# Side-chain swaps in an antibody Fv against UPF0342 protein FC27_GL000006

The surface covered by this antibody Fv was largely helical, with patches of methionine, leucine and valine set among acidic, amide and lysine side chains. It belonged to UPF0342 protein FC27_GL000006 from Lactobacillaceae. All structures and outcomes here were predicted by computation, and none was tested experimentally.

Target sequence: MNIYDSANKLEQDLRASTEVSDLKLAFEAVKANDLAYKLFDKVQNEQFALQQKQMQGQEITDDDVEQMHKLTDQLQNFQEITNLMEKEKKVDSMMQELNKIISKPIAEIYQC

Starting Fv: VH: QVQLVQSGAEVKKPGASVKVSCKAFGYTRFNPGVHWVRQAPGQGLEWVGWININNGNTNYAQKFQGRVTMTRDTSISTAYMELSRLRSDDTAVYYCARDGFFFPALAIWGQGTMVTVSS VL: DIQMTQSPSSVSASVGDRVTIACRASESLFYTLNWYQQRPGKAPQLLIYAVDALNSGVPSRFSGSGSGTDFTLTINSLQPEDFATYYCQQYFFFLLTFGGGTKLEIK

Binder residues are labelled VH or VL and numbered sequentially along each chain, without an antibody numbering scheme. At the start, VH Phe101, Phe102 and Phe103 in CDR-H3 covered the target from Met85 to Met95, while VL Phe30 and Phe92 lay near target Leu75 and Met68, respectively. Each mutant was built on and compared with the parent sequence, meaning the best design at that point.

## VH Phe102 to Leu and VL Phe94 to Gly

Swapping VH Phe102 to Leu and VL Phe94 to Gly gave a better predicted binder. Leucine kept the packing against target Val91 and Asp92 and the backbone hydrogen bond to Asp92, so these apparently needed no ring. Glycine in CDR-L3 gave up contact with target Gln54, while VL Glu27 settled against target His69. Neither swap was tested alone, and both entered the parent sequence.

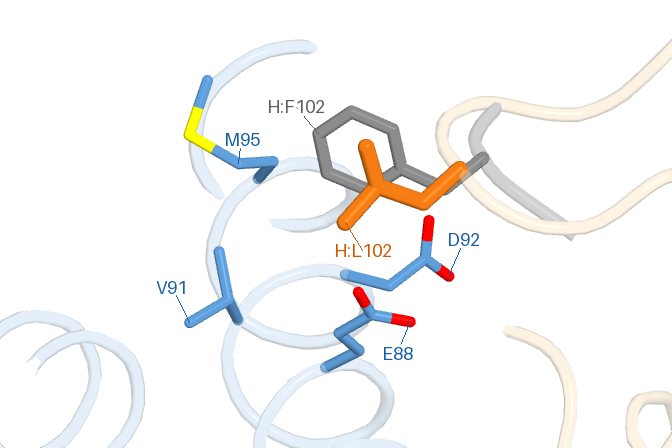
VH Phe102 to Leu, with the old side chain gray, the new one orange, and target Glu88, Val91, Asp92 and Met95 blue. Only one of the repeated predictions is pictured each time, with dashes for its possible hydrogen bonds; only those that persist from model to model count as bonds in the text.

## VH Phe30 to Pro and VL Ser28 to Ile

The mutant carrying VH Phe30 to Pro and VL Ser28 to Ile was a far poorer predicted binder and was dropped. It could not be placed reliably on the target. VL Ser28 in CDR-L1 had hydrogen-bonded to target Asp73 and Gln76, which an isoleucine side chain cannot do. VH Phe30 had no stable contact, but proline may have distorted CDR-H1.

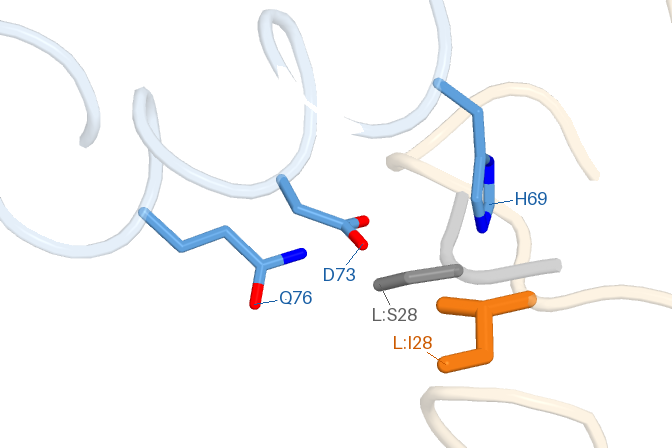
VL Ser28 to Ile beside target His69, Asp73 and Gln76.

## VL Leu29 to Arg and VL Leu95 to Tyr

Together, VL Leu29 to Arg and VL Leu95 to Tyr were expected to reduce affinity sharply, and neither was kept. VL Leu29 had only grazed target His69 and Gln76, as had VL Leu95 at target Ile60 and Val65. These faint contacts explained little, and the mutant's position was uncertain. The leucines may have supported their own loops.

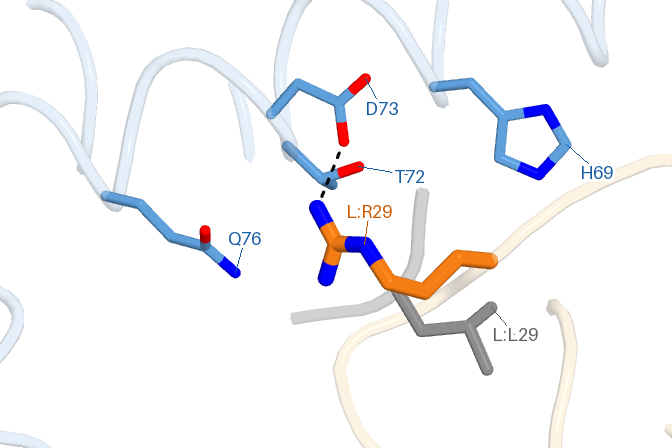
VL Leu29 to Arg near target His69, Thr72, Asp73 and Gln76.

## VL Tyr31 to Trp and VL Asp52 to Phe

A much poorer predicted binder came from VL Tyr31 to Trp with VL Asp52 to Phe. In the parent sequence, which was retained, the tyrosine rested on target Met85 and Lys89 and hydrogen-bonded to Glu86, while the CDR-L2 aspartate formed a salt bridge with target Lys89. No dependable complex emerged, but bulkier, less polar side chains plausibly suited this charged patch badly.

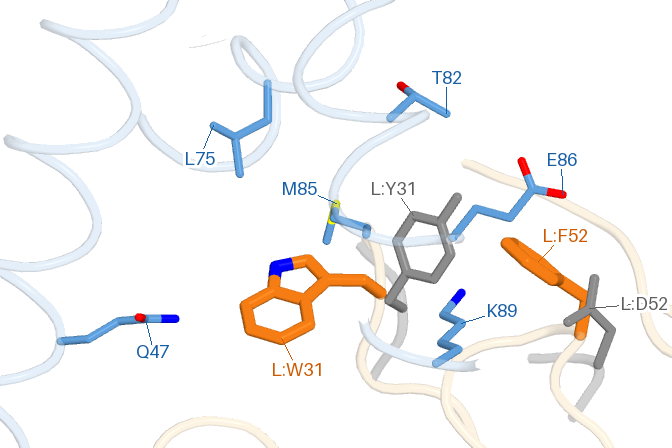
VL Tyr31 to Trp and VL Asp52 to Phe, with target residues including Met85, Glu86 and Lys89.

## VL Glu27 to Asn and VL Tyr49 to Arg

Pairing VL Glu27 to Asn with VL Tyr49 to Arg made a poorer predicted binder, which was set aside. The glutamate had leaned on target His69, and the framework tyrosine had packed against target Asp92 and hydrogen-bonded to it and Gln96. Arginine might seem a natural partner for aspartate, but the mutant's placement was too uncertain to show any such pairing.

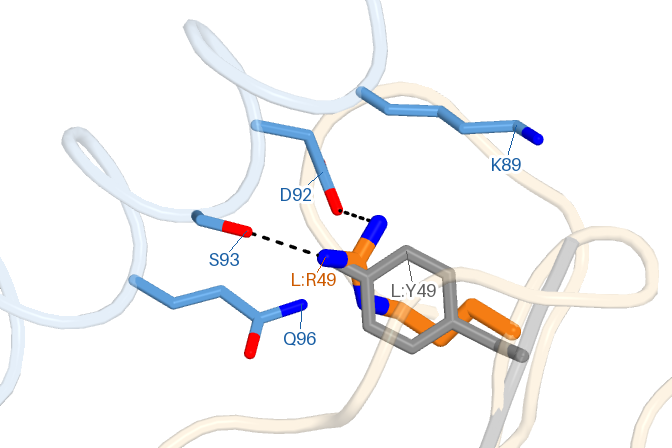
VL Tyr49 to Arg facing target Lys89, Asp92, Ser93 and Gln96.

## VL Tyr31 to Asn and VL Gly94 to Arg

VL Tyr31 to Asn plus VL Gly94 to Arg was expected to reduce affinity greatly, so the parent sequence stood. No trustworthy binding geometry was found. Asparagine was probably too short to replace tyrosine across target Met85, Glu86 and Lys89, and arginine added bulk and charge where glycine had made no lasting contact. Either could have been responsible.

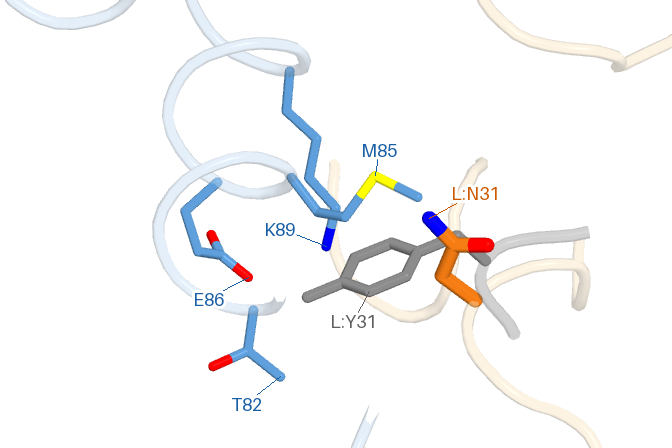
VL Tyr31 to Asn with target Thr82, Met85, Glu86 and Lys89.

## VL Glu27 to Asn and VL Ala50 to Tyr

With VL Glu27 to Asn and VL Ala50 to Tyr, the Fv was a far poorer predicted binder, and both swaps were discarded. The small CDR-L2 alanine had fitted against target Lys89, where tyrosine may have lacked room. This remained a guess, since the complex was poorly defined and the other swap could have disturbed packing on target His69.

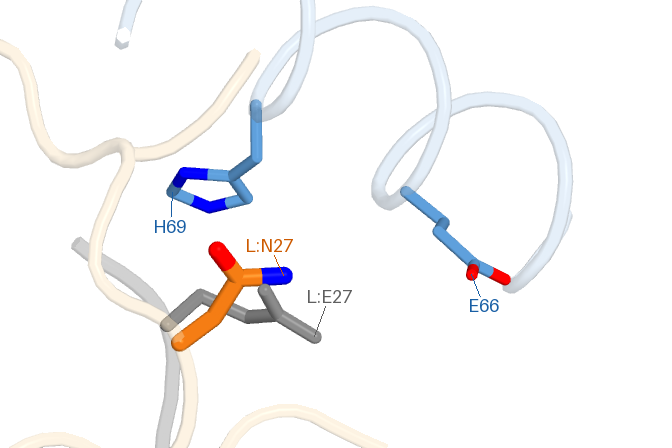
VL Glu27 to Asn near target Glu66 and His69, with the mutant laid onto the pose of the parent sequence.

## VL Tyr49 to Asp

On its own, VL Tyr49 to Asp was expected to reduce affinity severely and was not kept. The mutant had no reliable placement. The swap removed the tyrosine that bonded to target Asp92 and Gln96, and would have brought a negative charge near Asp92. Since the arginine-bearing mutant also lost ground, the ring and hydroxyl probably mattered beyond any charge repulsion.

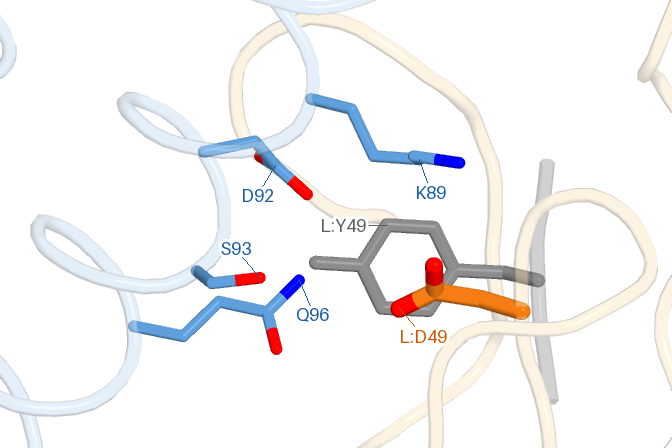
VL Tyr49 to Asp beside target Lys89, Asp92, Ser93 and Gln96.

## VH Arg29 to Phe

The single swap VH Arg29 to Phe was expected to enhance affinity and joined the parent sequence. Arginine in CDR-H1 had held no consistent contact, whereas phenylalanine made a backbone hydrogen bond to target Asn99. Packing also appeared between VH Phe101 and target Asp92, VH Leu102 and target Glu88, and VL Ser28 and target Asp73. The ring may have helped seat the loop.

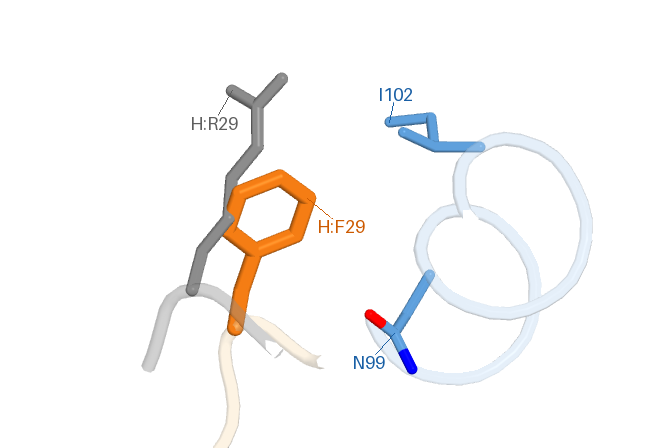
VH Arg29 to Phe next to target Asn99 and Ile102.

## VL Ser56 to His

Predicted affinity was essentially unchanged by VL Ser56 to His, so serine stayed. Histidine in CDR-L2 kept the hydrogen bond to target Glu97 and added one to Lys100. VL Tyr31 gained packing on target Thr82 and Glu86, while VL Ser28 lost its packing on target Asp73. The new hydrogen bond may simply have replaced one with water.

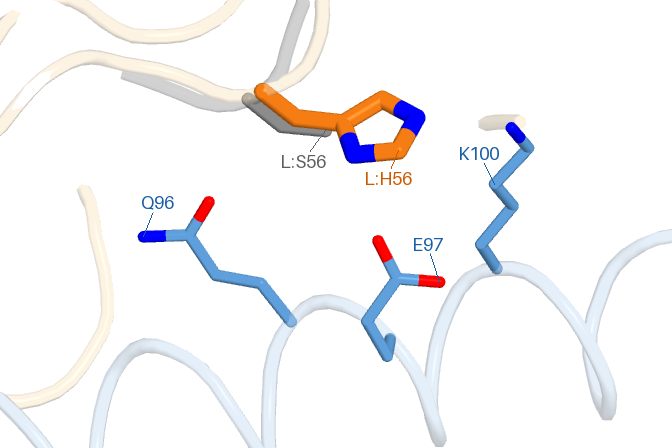
VL Ser56 to His with target Gln96, Glu97 and Lys100.

## VH Tyr27 to Phe and VL Gly94 to Pro

Combining VH Tyr27 to Phe and VL Gly94 to Pro produced a far better predicted binder, which became the parent sequence. The CDR-H1 tyrosine had only brushed the target, whereas phenylalanine made a backbone hydrogen bond to target Ser103. Proline nestled against target Leu50, Gln51 and Ile60, which glycine had not engaged, and may also have stiffened CDR-L3. Elsewhere, VH Gln1, Trp47 and Asn57 reached target Ser103, Gln54 and Met55, respectively, and VL Asp1 no longer sat near the like-charged target Asp62. Some packing by VH Phe25 and Phe103 was lost. The Fv seemed to have resettled, but neither swap could be credited alone.

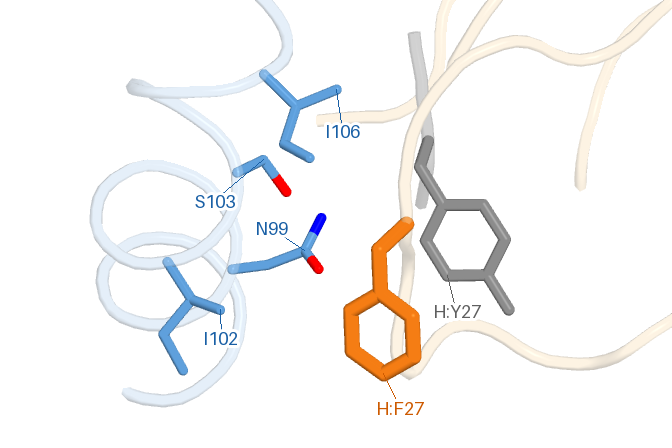
VH Tyr27 to Phe alongside target Asn99, Ile102, Ser103 and Ile106.

## VH Phe29 to Asn

Changing VH Phe29 to Asn yielded a much poorer predicted binder, and phenylalanine was retained. By now the ring lay against target Met95, Asn99 and Ile102, with a backbone hydrogen bond to Asn99. Asparagine maintained none of this, probably being too small and polar. VH Trp47 and Asn59 also lost contacts around target Gln54, suggesting a wider shift.

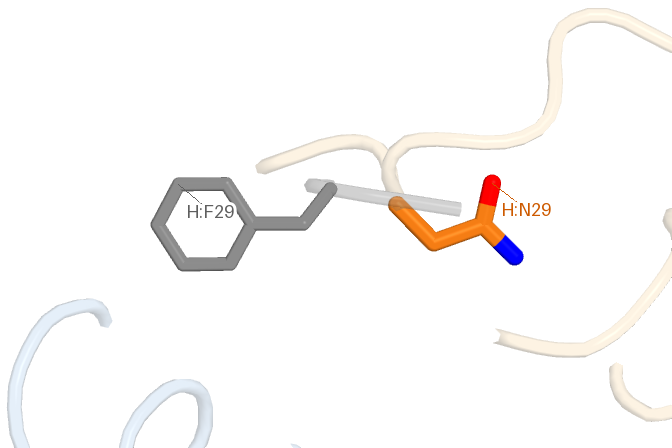
VH Phe29 to Asn, with the old binder laid onto the new pose and no target residue close enough to draw.

## VH Phe29 to Arg and VL Leu95 to Tyr

The swaps VH Phe29 to Arg and VL Leu95 to Tyr were expected to reduce affinity strongly and were not carried forward. Arginine hydrogen-bonded to target Asn99 but lost the ring's packing, while the CDR-L3 tyrosine touched target Val65 instead of Ile60. Despite gains elsewhere, VH contacts with target Gln51, Gln54 and Met55 were lost. This fitted a hydrophobic preference at VH position 29, though tyrosine may have contributed.

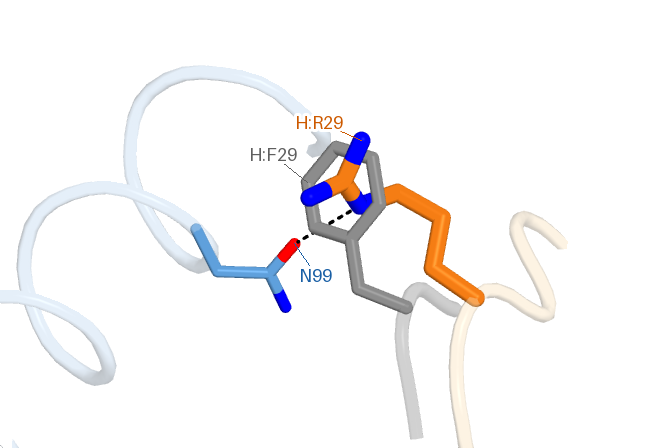
VH Phe29 to Arg near target Asn99, with the old binder laid onto the new pose.

## VH Phe30 to Asn

VH Phe30 to Asn left the Fv a far poorer predicted binder and was rejected. This CDR-H1 ring had come to rest on target Gln96, whereas asparagine found no steady partner. Neighbouring VH Phe29 lost target Met95, and VH Trp47 lost target Gln54, so the adjacent rings probably positioned the loop together.

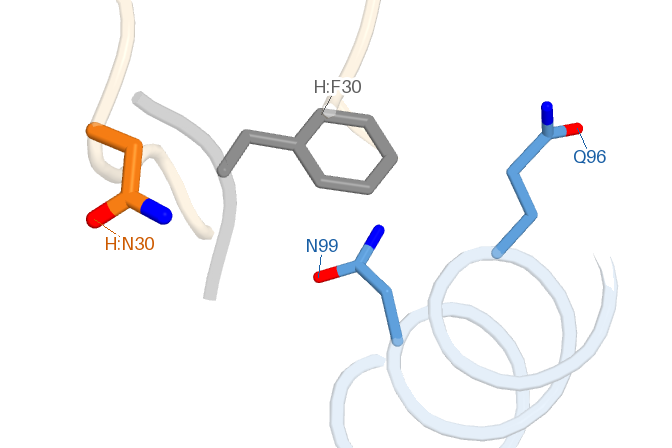
VH Phe30 to Asn with target Gln96 and Asn99.

## VH Gly33 to Tyr and VL Tyr31 to Phe

Introducing VH Gly33 to Tyr with VL Tyr31 to Phe was expected to reduce affinity, leaving the parent sequence in place. Phenylalanine preserved the packing on target Thr82, Met85, Glu86 and Lys89 but lacked the hydroxyl that bonded to Glu86. The new CDR-H1 tyrosine only skimmed target Gln51, where glycine had made no stable contact, and VH Trp47 and Asn59 lost contacts nearby. The missing hydroxyl or the added bulk could explain the result.

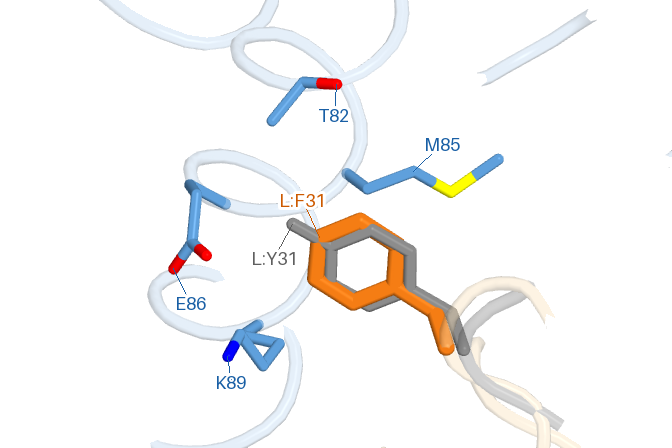
VL Tyr31 to Phe against target Thr82, Met85, Glu86 and Lys89.

## The resulting Fv and the target's preferences

The best design carried VH Tyr27 to Phe, VH Arg29 to Phe, VH Phe102 to Leu and VL Phe94 to Pro, the last by way of glycine. It was a far better predicted binder than the start, with a confidently modelled interface.

Final Fv: VH: QVQLVQSGAEVKKPGASVKVSCKAFGFTFFNPGVHWVRQAPGQGLEWVGWININNGNTNYAQKFQGRVTMTRDTSISTAYMELSRLRSDDTAVYYCARDGFLFPALAIWGQGTMVTVSS VL: DIQMTQSPSSVSASVGDRVTIACRASESLFYTLNWYQQRPGKAPQLLIYAVDALNSGVPSRFSGSGSGTDFTLTINSLQPEDFATYYCQQYFFPLLTFGGGTKLEIK

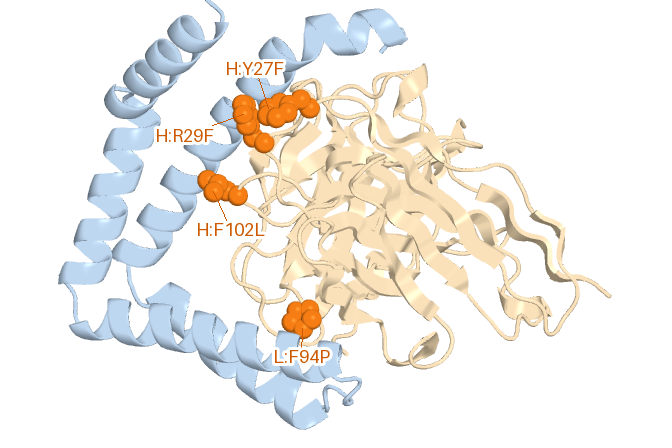
The whole final complex, with the target pale blue, the binder pale orange and side chains that differ from the start as orange spheres.

The predictions favored phenylalanine at VH positions 29 and 30, covering target Met95, Gln96, Asn99 and Ile102, and tyrosine at VL position 49 against target Asp92. Single swaps supported each of these. Hydrophobic side chains at VH positions 101 to 103, and VL Phe30 and Phe92, supplied further modelled packing.

Paired swaps gave less certain support to phenylalanine at VH position 27, proline at VL position 94, a small residue at VL position 50, and polar partners for the target's charges: VL Ser28 for Asp73, VL Tyr31 for Glu86 and VL Asp52 for Lys89. Above all, the predictions favored keeping well-seated rings and avoiding short polar or charged replacements, even where the target surface was itself polar.